# Fitting a helical minibinder to UPF0237 protein E7317_01275

The site on UPF0237 protein E7317_01275, from Clostridia, poses a problem of mixed chemistry. It consists mostly of β-strands on which greasy side chains sit among serines, glutamines and charged residues. A binder has to cover the former without stranding the latter away from water and hydrogen-bond partners. Every structure and binding effect here is computed rather than measured.

The target sequence, possibly one domain of the protein: MNEQKKAVVSILGADRKGIIAAVTRVLYEYDVNILDISQTIVSGLFSMILIADISSEHCVFEELKNSLTALGEKLNVQIRIQRSEIFEAMHQI

The starting 82-residue minibinder: DEEVKALIILMQAIIEIIMQLASKNGGSKEALRLLKRMRKYFKRLEEEVDEEDEDLKKVIRFILKIFRIMIRILEKEEEKNQ

The predicted pose of the binder on its target:
């Protein structure tokens, strides 16, 4: 049985305009579907958790991860992406 | 401010552990148990926080919402596996 591949994208940083738009543009470029998105702003801190479907054959995880990290540096926010996955590459050796 | 940030970082660490557990063969049950335990702890924390500390309550409720979403996802995975 093969399951939909899921990842969690986490953002933390000072609240600023355009974070959601910039993140979703990168996800679109990698053919990532957004399954759920929740955010809050508390004490000037922006936090967002996004549940993503990364099953697309066009989504190379290492490239997506690097693009999100670079975006975080550009926006001066922390962006992490977490999946179950590096074990999958190791299991096929 | 520091307390709010610390809770968000804790949530992110818990999510990381959950994702690692769920990646293992049959690990969805372990992940679900841990997440339900963490939800219980954060509900207790919400009850203990000063009624007037709106920021802290708001961030705890956000964390609980995220855990609820992840629990729903993991429960669907368990239904598929019976």
């Amino acid at each position: 049985m093969n399951e939909q591949k899921k990842a969690v994208v986490s953002i933390l940083g000072a609240d600023r305009k355009g974070i959601i738009a910039a993140v979703t543009r990168v996800l679109y470029e990698y053919d990532v579907n957004i399954l759920d998105i929740s955010q809050t702003i508390v004490s000037g801190l922006f936090s967002m958790i996004l549940i993503a479907d990364i099953s697309s054959e066009h989504c190379v995880f290492e490239e997506l991860k690097n693009s999100l990290t670079a975006l975080g540096e550009k926006l001066n926010v922390q962006i992490r992406i977490q999946r179950s996955e590096i074990f999958e590459a190791m299991h096929q050796i | 401010d520091e307390e709010v940030k610390a809770l968000i970082i804790l949530m992110q660490a818990i999510i990381e552990i959950i994702m690692q557990l769920a990646s293992k063969n049959g690990g969805s049950k372990e992940a679900l148990r841990l997440l339900k335990r963490m939800r219980k702890y954060f509900k207790r924390l919400e009850e203990e926080v000063d009624e007037e500390d709106e920021d802290l309550k708001k961030v705890i409720r956000f964390i609980l919402k995220i855990f609820r979403i992840m629990i729903r996802i993991l429960e669907k995975e368990e239904e598929k596996n019976q």

The binder faces the target with helices 1 and 3. Each variant is compared with its parent, the best design so far, and mutations always refer to the binder.

## 1. I8W, I15L, E16T and K80F

Introducing I8W, I15L, E16T and K80F is predicted to lower binding sharply. In the parent's helix 1, Ile8 rests against target Leu12 and Ser47, Ile15 against target Val8 and Ile49, and Glu16 against target Gln82. Binder Lys80, in helix 3, has no consistent partner. The variant cannot be placed reliably on the target. Tryptophan may be too bulky for position 8, but any of the four mutations could be responsible.

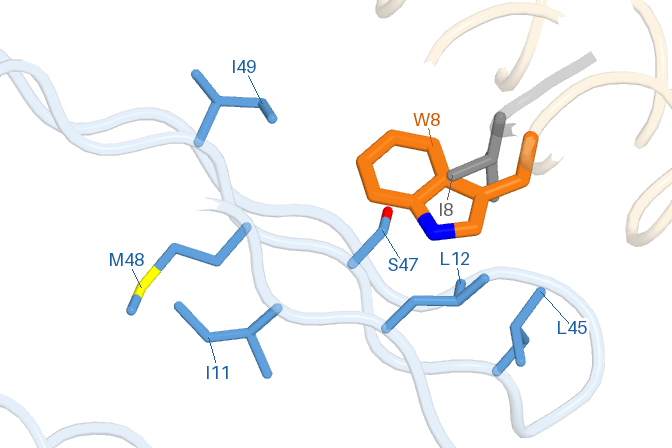
I8W near target Leu12, Leu45 and Ser47, with the old side chain gray, the new one orange and target residues blue. Only one of the repeated predictions is pictured each time, with dashes for its possible hydrogen bonds; the text counts only contacts that most of the models share.

## 2. E16L

E16L likely disfavors complex formation, and strongly. Leucine replaces the carboxylate beside target Gln82 with hydrocarbon, and no dependable bound arrangement emerges. This single mutation shows that position 16 matters, perhaps because its surroundings suit a polar, charged tip.

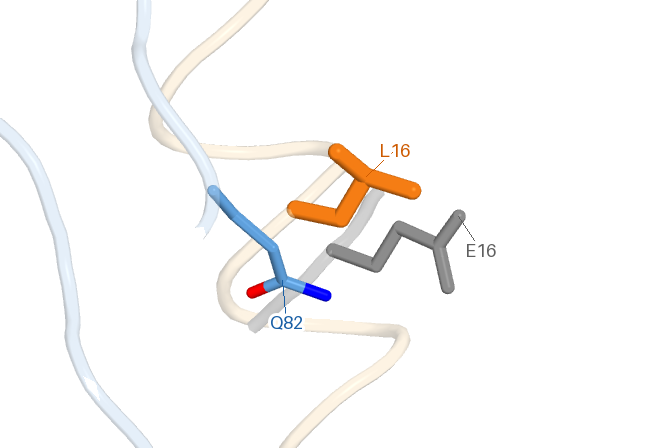
E16L beside target Gln82.

## 3. F62Q and I66Q

The F62Q/I66Q variant shows much poorer predicted binding. In the parent's helix 3, Phe62 lies across target Ser38, Gln39, Thr40 and Ser47, while Ile66 meets target Ile49. With glutamine at both positions, the docking becomes uncertain. Losing buried nonpolar surface is a plausible cause, although the two mutations cannot be separated.

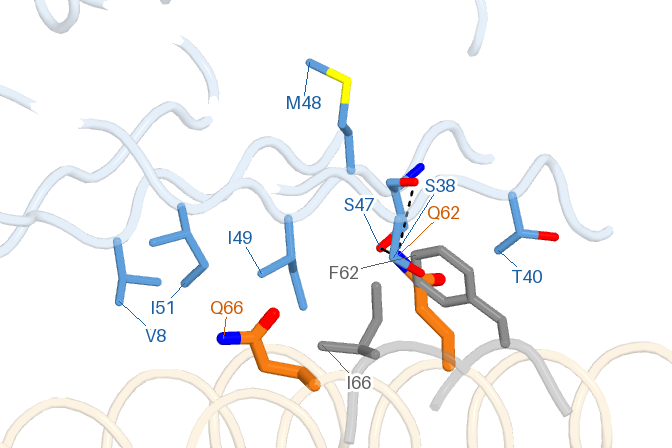
F62Q and I66Q with target residues including Ser38, Thr40, Ser47 and Ile49.

## 4. E16N

Introducing E16N is expected to lower binding greatly, again leaving no trustworthy model of the complex. Asparagine is polar, so polarity alone is not enough. Like leucine and threonine, it is shorter than glutamate and uncharged, suggesting that reach, charge or both matter. The parent's simple contact with target Gln82 does not explain so large an effect.

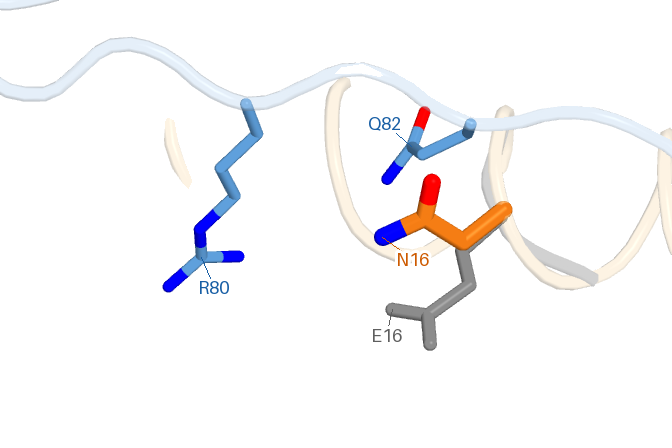
E16N near target Arg80 and Gln82, with the variant laid onto the parent's pose.

## 5. V4I, F62H, I69L and I73M

Together, V4I, F62H, I69L and I73M likely disfavor complex formation. Binder Ile4 and Leu69 keep their predecessors' contacts with target Val42 and Asp36, respectively. His62 covers the same patch as phenylalanine and adds hydrogen bonds to target Ser38 and Ser47. Met73 adds target Val8 to its existing neighbors, Lys6 and Ile51.

However, binder Glu77 loses its salt bridge to target Lys6. That loss, or the cost of stripping water from histidine, may outweigh the gains. Extra hydrogen bonds do not guarantee a better design.

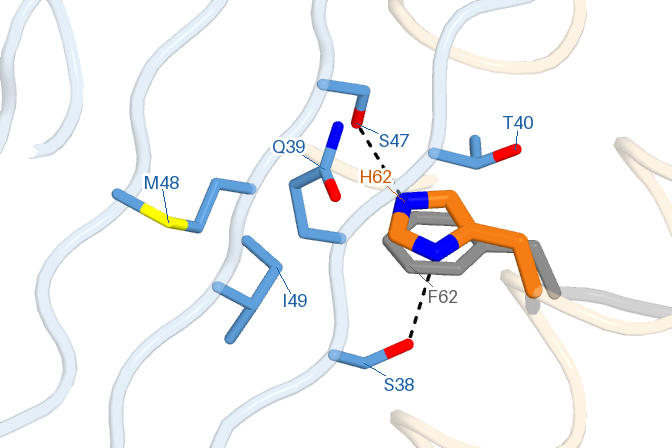
F62H with target residues including Ser38, Gln39, Thr40 and Ser47.

## 6. D1N, I15V, M19L and D55E

The variant with D1N, I15V, M19L and D55E shows poorer predicted binding. In the parent, Asp1 only grazes target Ser43, Ile15 meets target Val8 and Ile49, and Met19 reaches target Ala7, Val8, Gln82 and Arg83. Binder Asp55, in helix 3, touches target Val42 and hydrogen-bonds to Ser43.

The variant's position on the target is unresolved. Branched leucine may lack methionine's reach, or glutamate may overshoot the serine, but neither idea is tested alone.

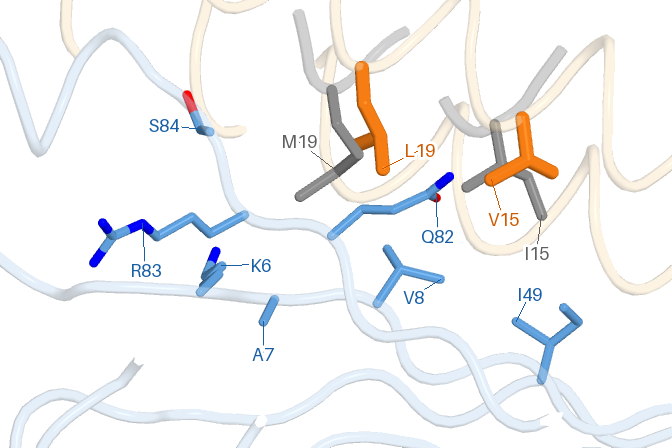
M19L and I15V with target residues including Val8, Ile49, Gln82 and Arg83.

## 7. I8L and I9L

Introducing I8L and I9L is predicted to raise binding. Leu8 keeps isoleucine's contacts with target Leu12 and Ser47 and adds Leu45. Leu9 settles against target Leu12, which Ile9 only brushed, and binder Gln12 now reaches it too.

Leucine is the same size as isoleucine but branches farther from the backbone and favors helices more. The pair probably fits this greasy patch more closely. Both mutations are carried forward in the new parent.

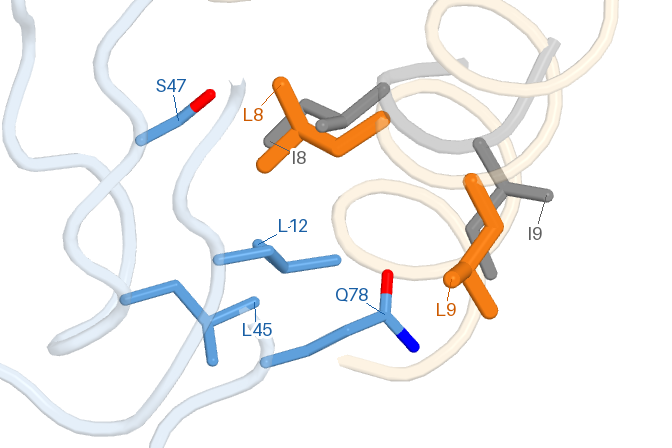
I8L and I9L with target residues including Leu12, Leu45 and Ser47.

## 8. S23N and E77L

S23N with E77L likely disfavors complex formation. In helix 1, Ser23 lies against target Ser84 and Glu85, whereas Asn23 touches Ser84 and hydrogen-bonds to the backbone of Arg83 and Glu85. In helix 3, Glu77 only skims target Lys6 in this parent, and Leu77 finds no lasting partner.

The contacts alone do not explain the decline. Removing a negative charge near the lysine may cost more than the asparagine supplies.

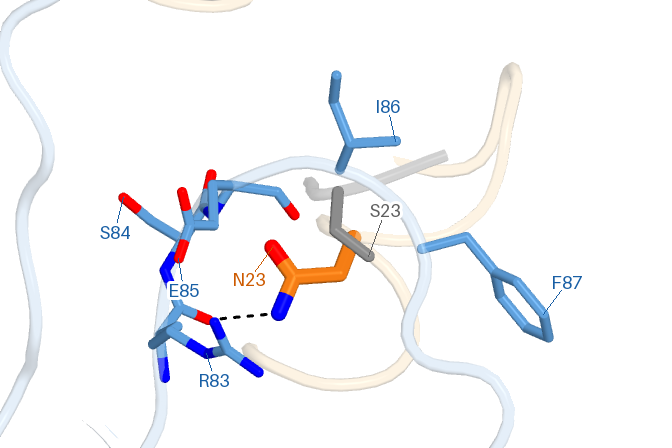
S23N with target residues including Arg83, Ser84 and Glu85.

## 9. D1A

The D1A variant shows essentially unchanged predicted binding. Both aspartate and alanine, at the binder's N-terminus, make only glancing contact with target Ser43 and Leu45. The charge here appears dispensable, and the parent stays as it is.

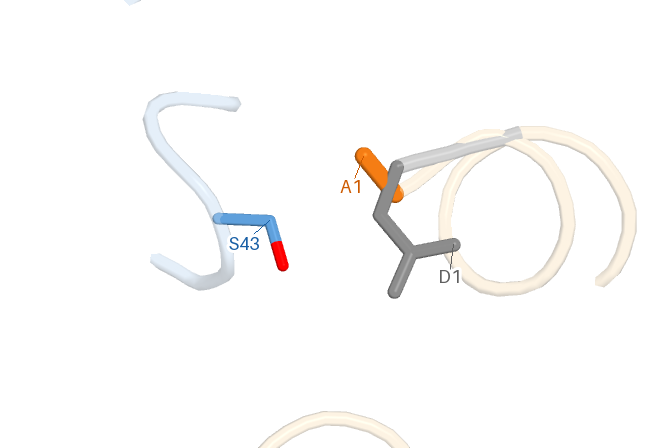
D1A near target Ser43.

## 10. Q12H, I15V, S23N and I69M

Introducing Q12H, I15V, S23N and I69M is expected to raise binding. Binder Gln12 touches target Ser10 and Leu12. His12 keeps both, adds Ile11 and Ile49, and hydrogen-bonds to Ser47. A ring with polar nitrogens seems well suited to such a mixed patch.

The smaller Val15 gives up target Val8 but retains Ile49. Asn23 again bonds to the backbone of target Arg83 and Glu85, and Met69 lies against target Asp36, Ile49 and Ile51, where isoleucine made only faint contacts.

No mutation can claim the credit alone, and all four pass into the new parent. I15V and S23N both appeared in poorer variants earlier, so a group's result is no verdict on each member.

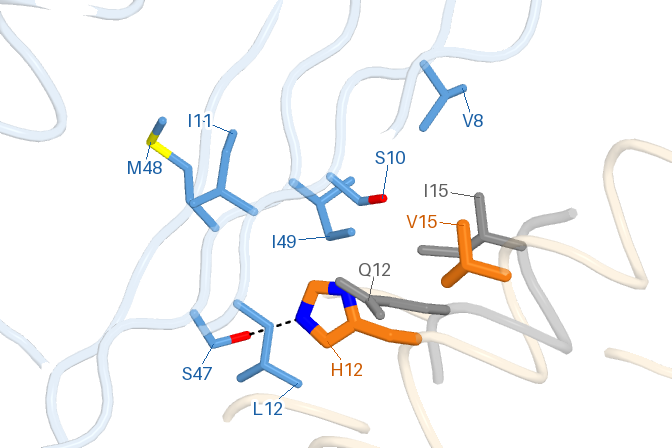
Q12H and I15V with target residues including Ser10, Leu12, Ser47 and Ile49.

## 11. K58A and E77M

K58A with E77M likely disfavors complex formation. In helix 3, Lys58 hydrogen-bonds to the backbone of target Ile41 and leans on Val42, while alanine loses the bond and scarcely reaches the valine. Met77 trades this parent's salt bridge to target Lys6 for nonpolar contact with target Ile86 and Phe87. The new contact apparently fails to repay what the pair removes.

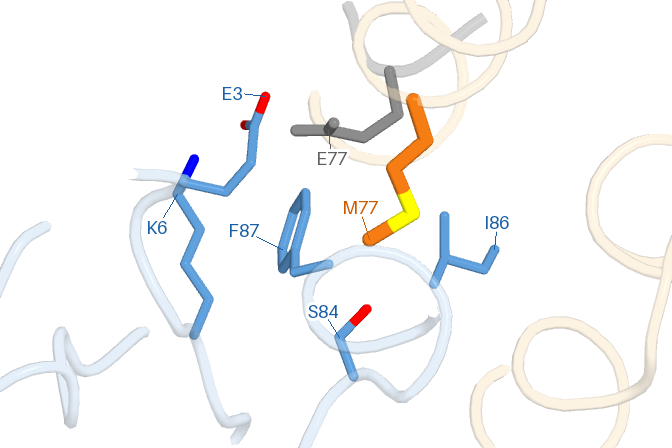
E77M with target residues including Lys6, Ile86 and Phe87.

## 12. K5Y, M19Q, V59L and I73V

The variant with K5Y, M19Q, V59L and I73V shows about the same predicted binding. Tyr5 keeps lysine's contact with target Leu45 and adds Leu12. Gln19 retains methionine's contacts with target Val8 and Gln82 but loses Ser84. Position 59 remains marginal to target Val42, and position 73 still meets target Ile51. Each change may be minor, or gains and losses may cancel. None is kept.

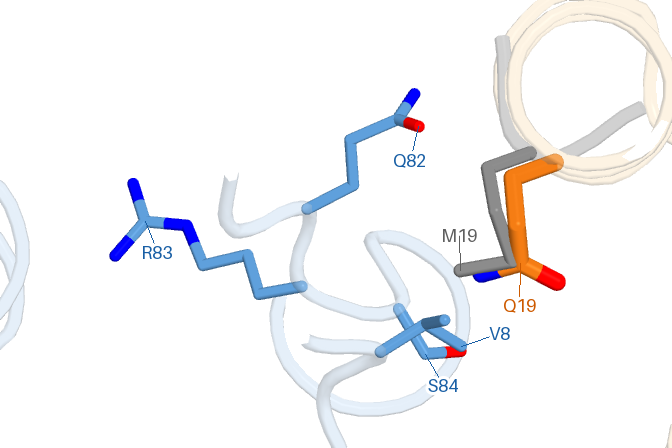
M19Q with target Val8, Gln82, Arg83 and Ser84.

## 13. M19H and D55Q

Introducing M19H and D55Q is predicted to lower binding sharply. His19 has the same target neighbors as methionine: Val8, Gln82 and Ser84. Gln55 still touches target Val42, and its hydrogen bond to Ser43 now goes to the backbone.

Such similar contacts leave the large drop unexplained. Position 19 may prefer a flexible, unbranched chain, which would fit the tolerance of glutamine and the poorer leucine variant. However, both poorer variants also lengthen binder Asp55.

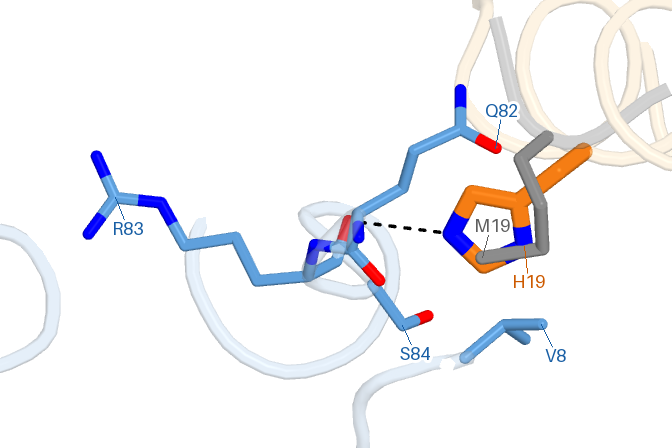
M19H with target Val8, Gln82, Arg83 and Ser84.

## 14. L8Y and A22Q

L8Y with A22Q likely disfavors complex formation. Tyr8 extends leucine's footprint to target Thr40 and Val42. Gln22, in helix 1, hydrogen-bonds to target Ser84, whereas alanine only brushed Ile86.

Elsewhere, binder His12 loses target Ile11, Asn23 loses its close fit against target Glu85, and Lys58 loses its bond to the backbone of target Ile41. The larger side chains may nudge the binder out of position, consistent with the earlier variant containing Trp8.

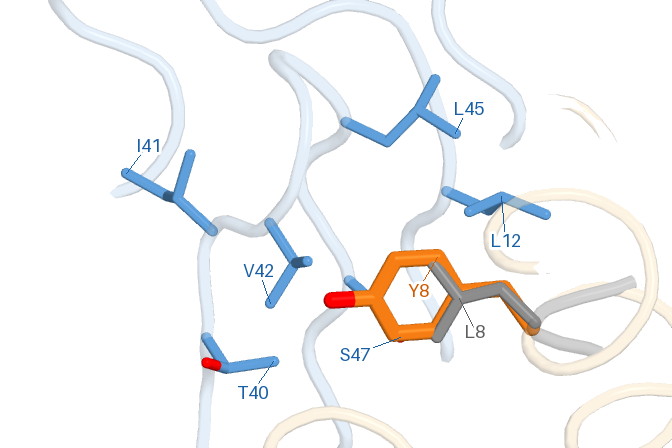
L8Y with target residues including Leu12, Thr40, Val42 and Leu45.

## 15. M11Y

The M11Y variant shows far poorer predicted binding. Met11, in helix 1, rests on target Ile49, which binder residues 12, 15, 66 and 69 also touch. With tyrosine, no convincing complex is obtained. A rigid ring with a hydroxyl probably cannot fit this crowded spot as flexible methionine does.

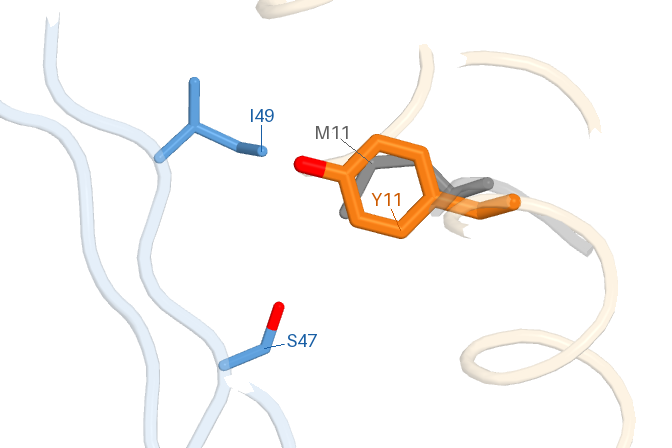
M11Y near target Ser47 and Ile49.

## 16. I73F

Introducing I73F is expected to raise binding. In this parent, Ile73 touches only target Ile51, while Phe73 also reaches Lys6 and Val8. Binder Ala22 gains contact with target Ile86, Met70 meets target Val8, and Glu77 hydrogen-bonds to target Ser84, although Met69 loses target Ile51.

The ring probably fills space that isoleucine leaves open. Methionine reached the same neighbors in variant 5, but its companion mutations obscure its effect. Here the gain belongs to one mutation, which is kept.

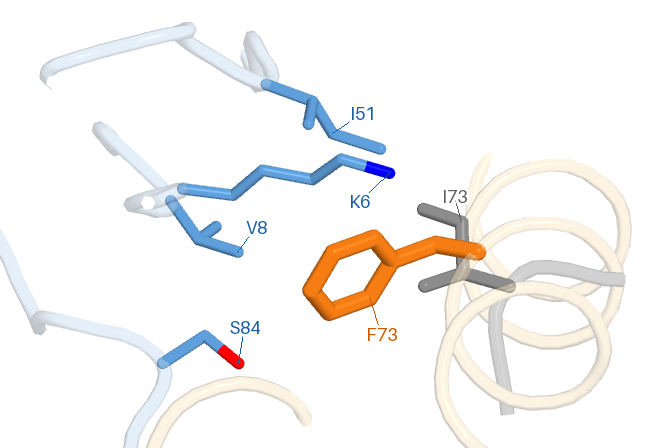
I73F with target Lys6, Val8, Ile51 and Ser84.

## What the target wants

The best design carries I8L, I9L, Q12H, I15V, S23N, I69M and I73F. Its interface is modelled with confidence, and its predicted binding is far better than the starting design's.

Its sequence: DEEVKALLLLMHAIVEIIMQLANKNGGSKEALRLLKRMRKYFKRLEEEVDEEDEDLKKVIRFILKIFRMMIRFLEKEEEKNQ

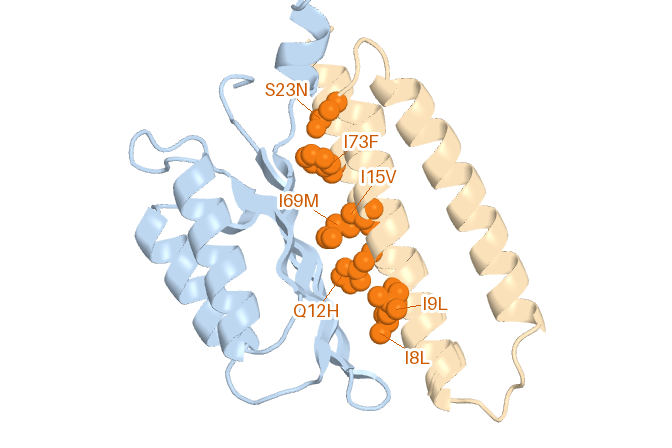
The final complex, with the target pale blue, the binder pale orange and side chains that differ from the start as orange spheres.

The predictions favor a closely fitted nonpolar center. Binder Leu8 and Leu9 cover target Leu12, while Met11, Val15, Ile66 and Met69 surround target Ile49. Phe62 spans the patch around target Thr40, and Phe73 covers target Val8 and Ile51. A flexible chain appears to suit position 19.

Among polar residues, they favor glutamate at binder position 16, which in the final model forms a salt bridge with target Arg80. Support for the others comes from grouped mutations: His12 bonding to target Ser47, Asp55 to Ser43, Asn23 and Lys58 to the target backbone, and Glu77 pairing with target Lys6.

The clearest things to avoid are tyrosine at position 11 and leucine or asparagine at 16. With less certainty, the predictions also disfavor large rings at 8, polar replacements at 62 and 66, histidine at 19, longer side chains at 55, alanine at 58 and nonpolar residues at 77.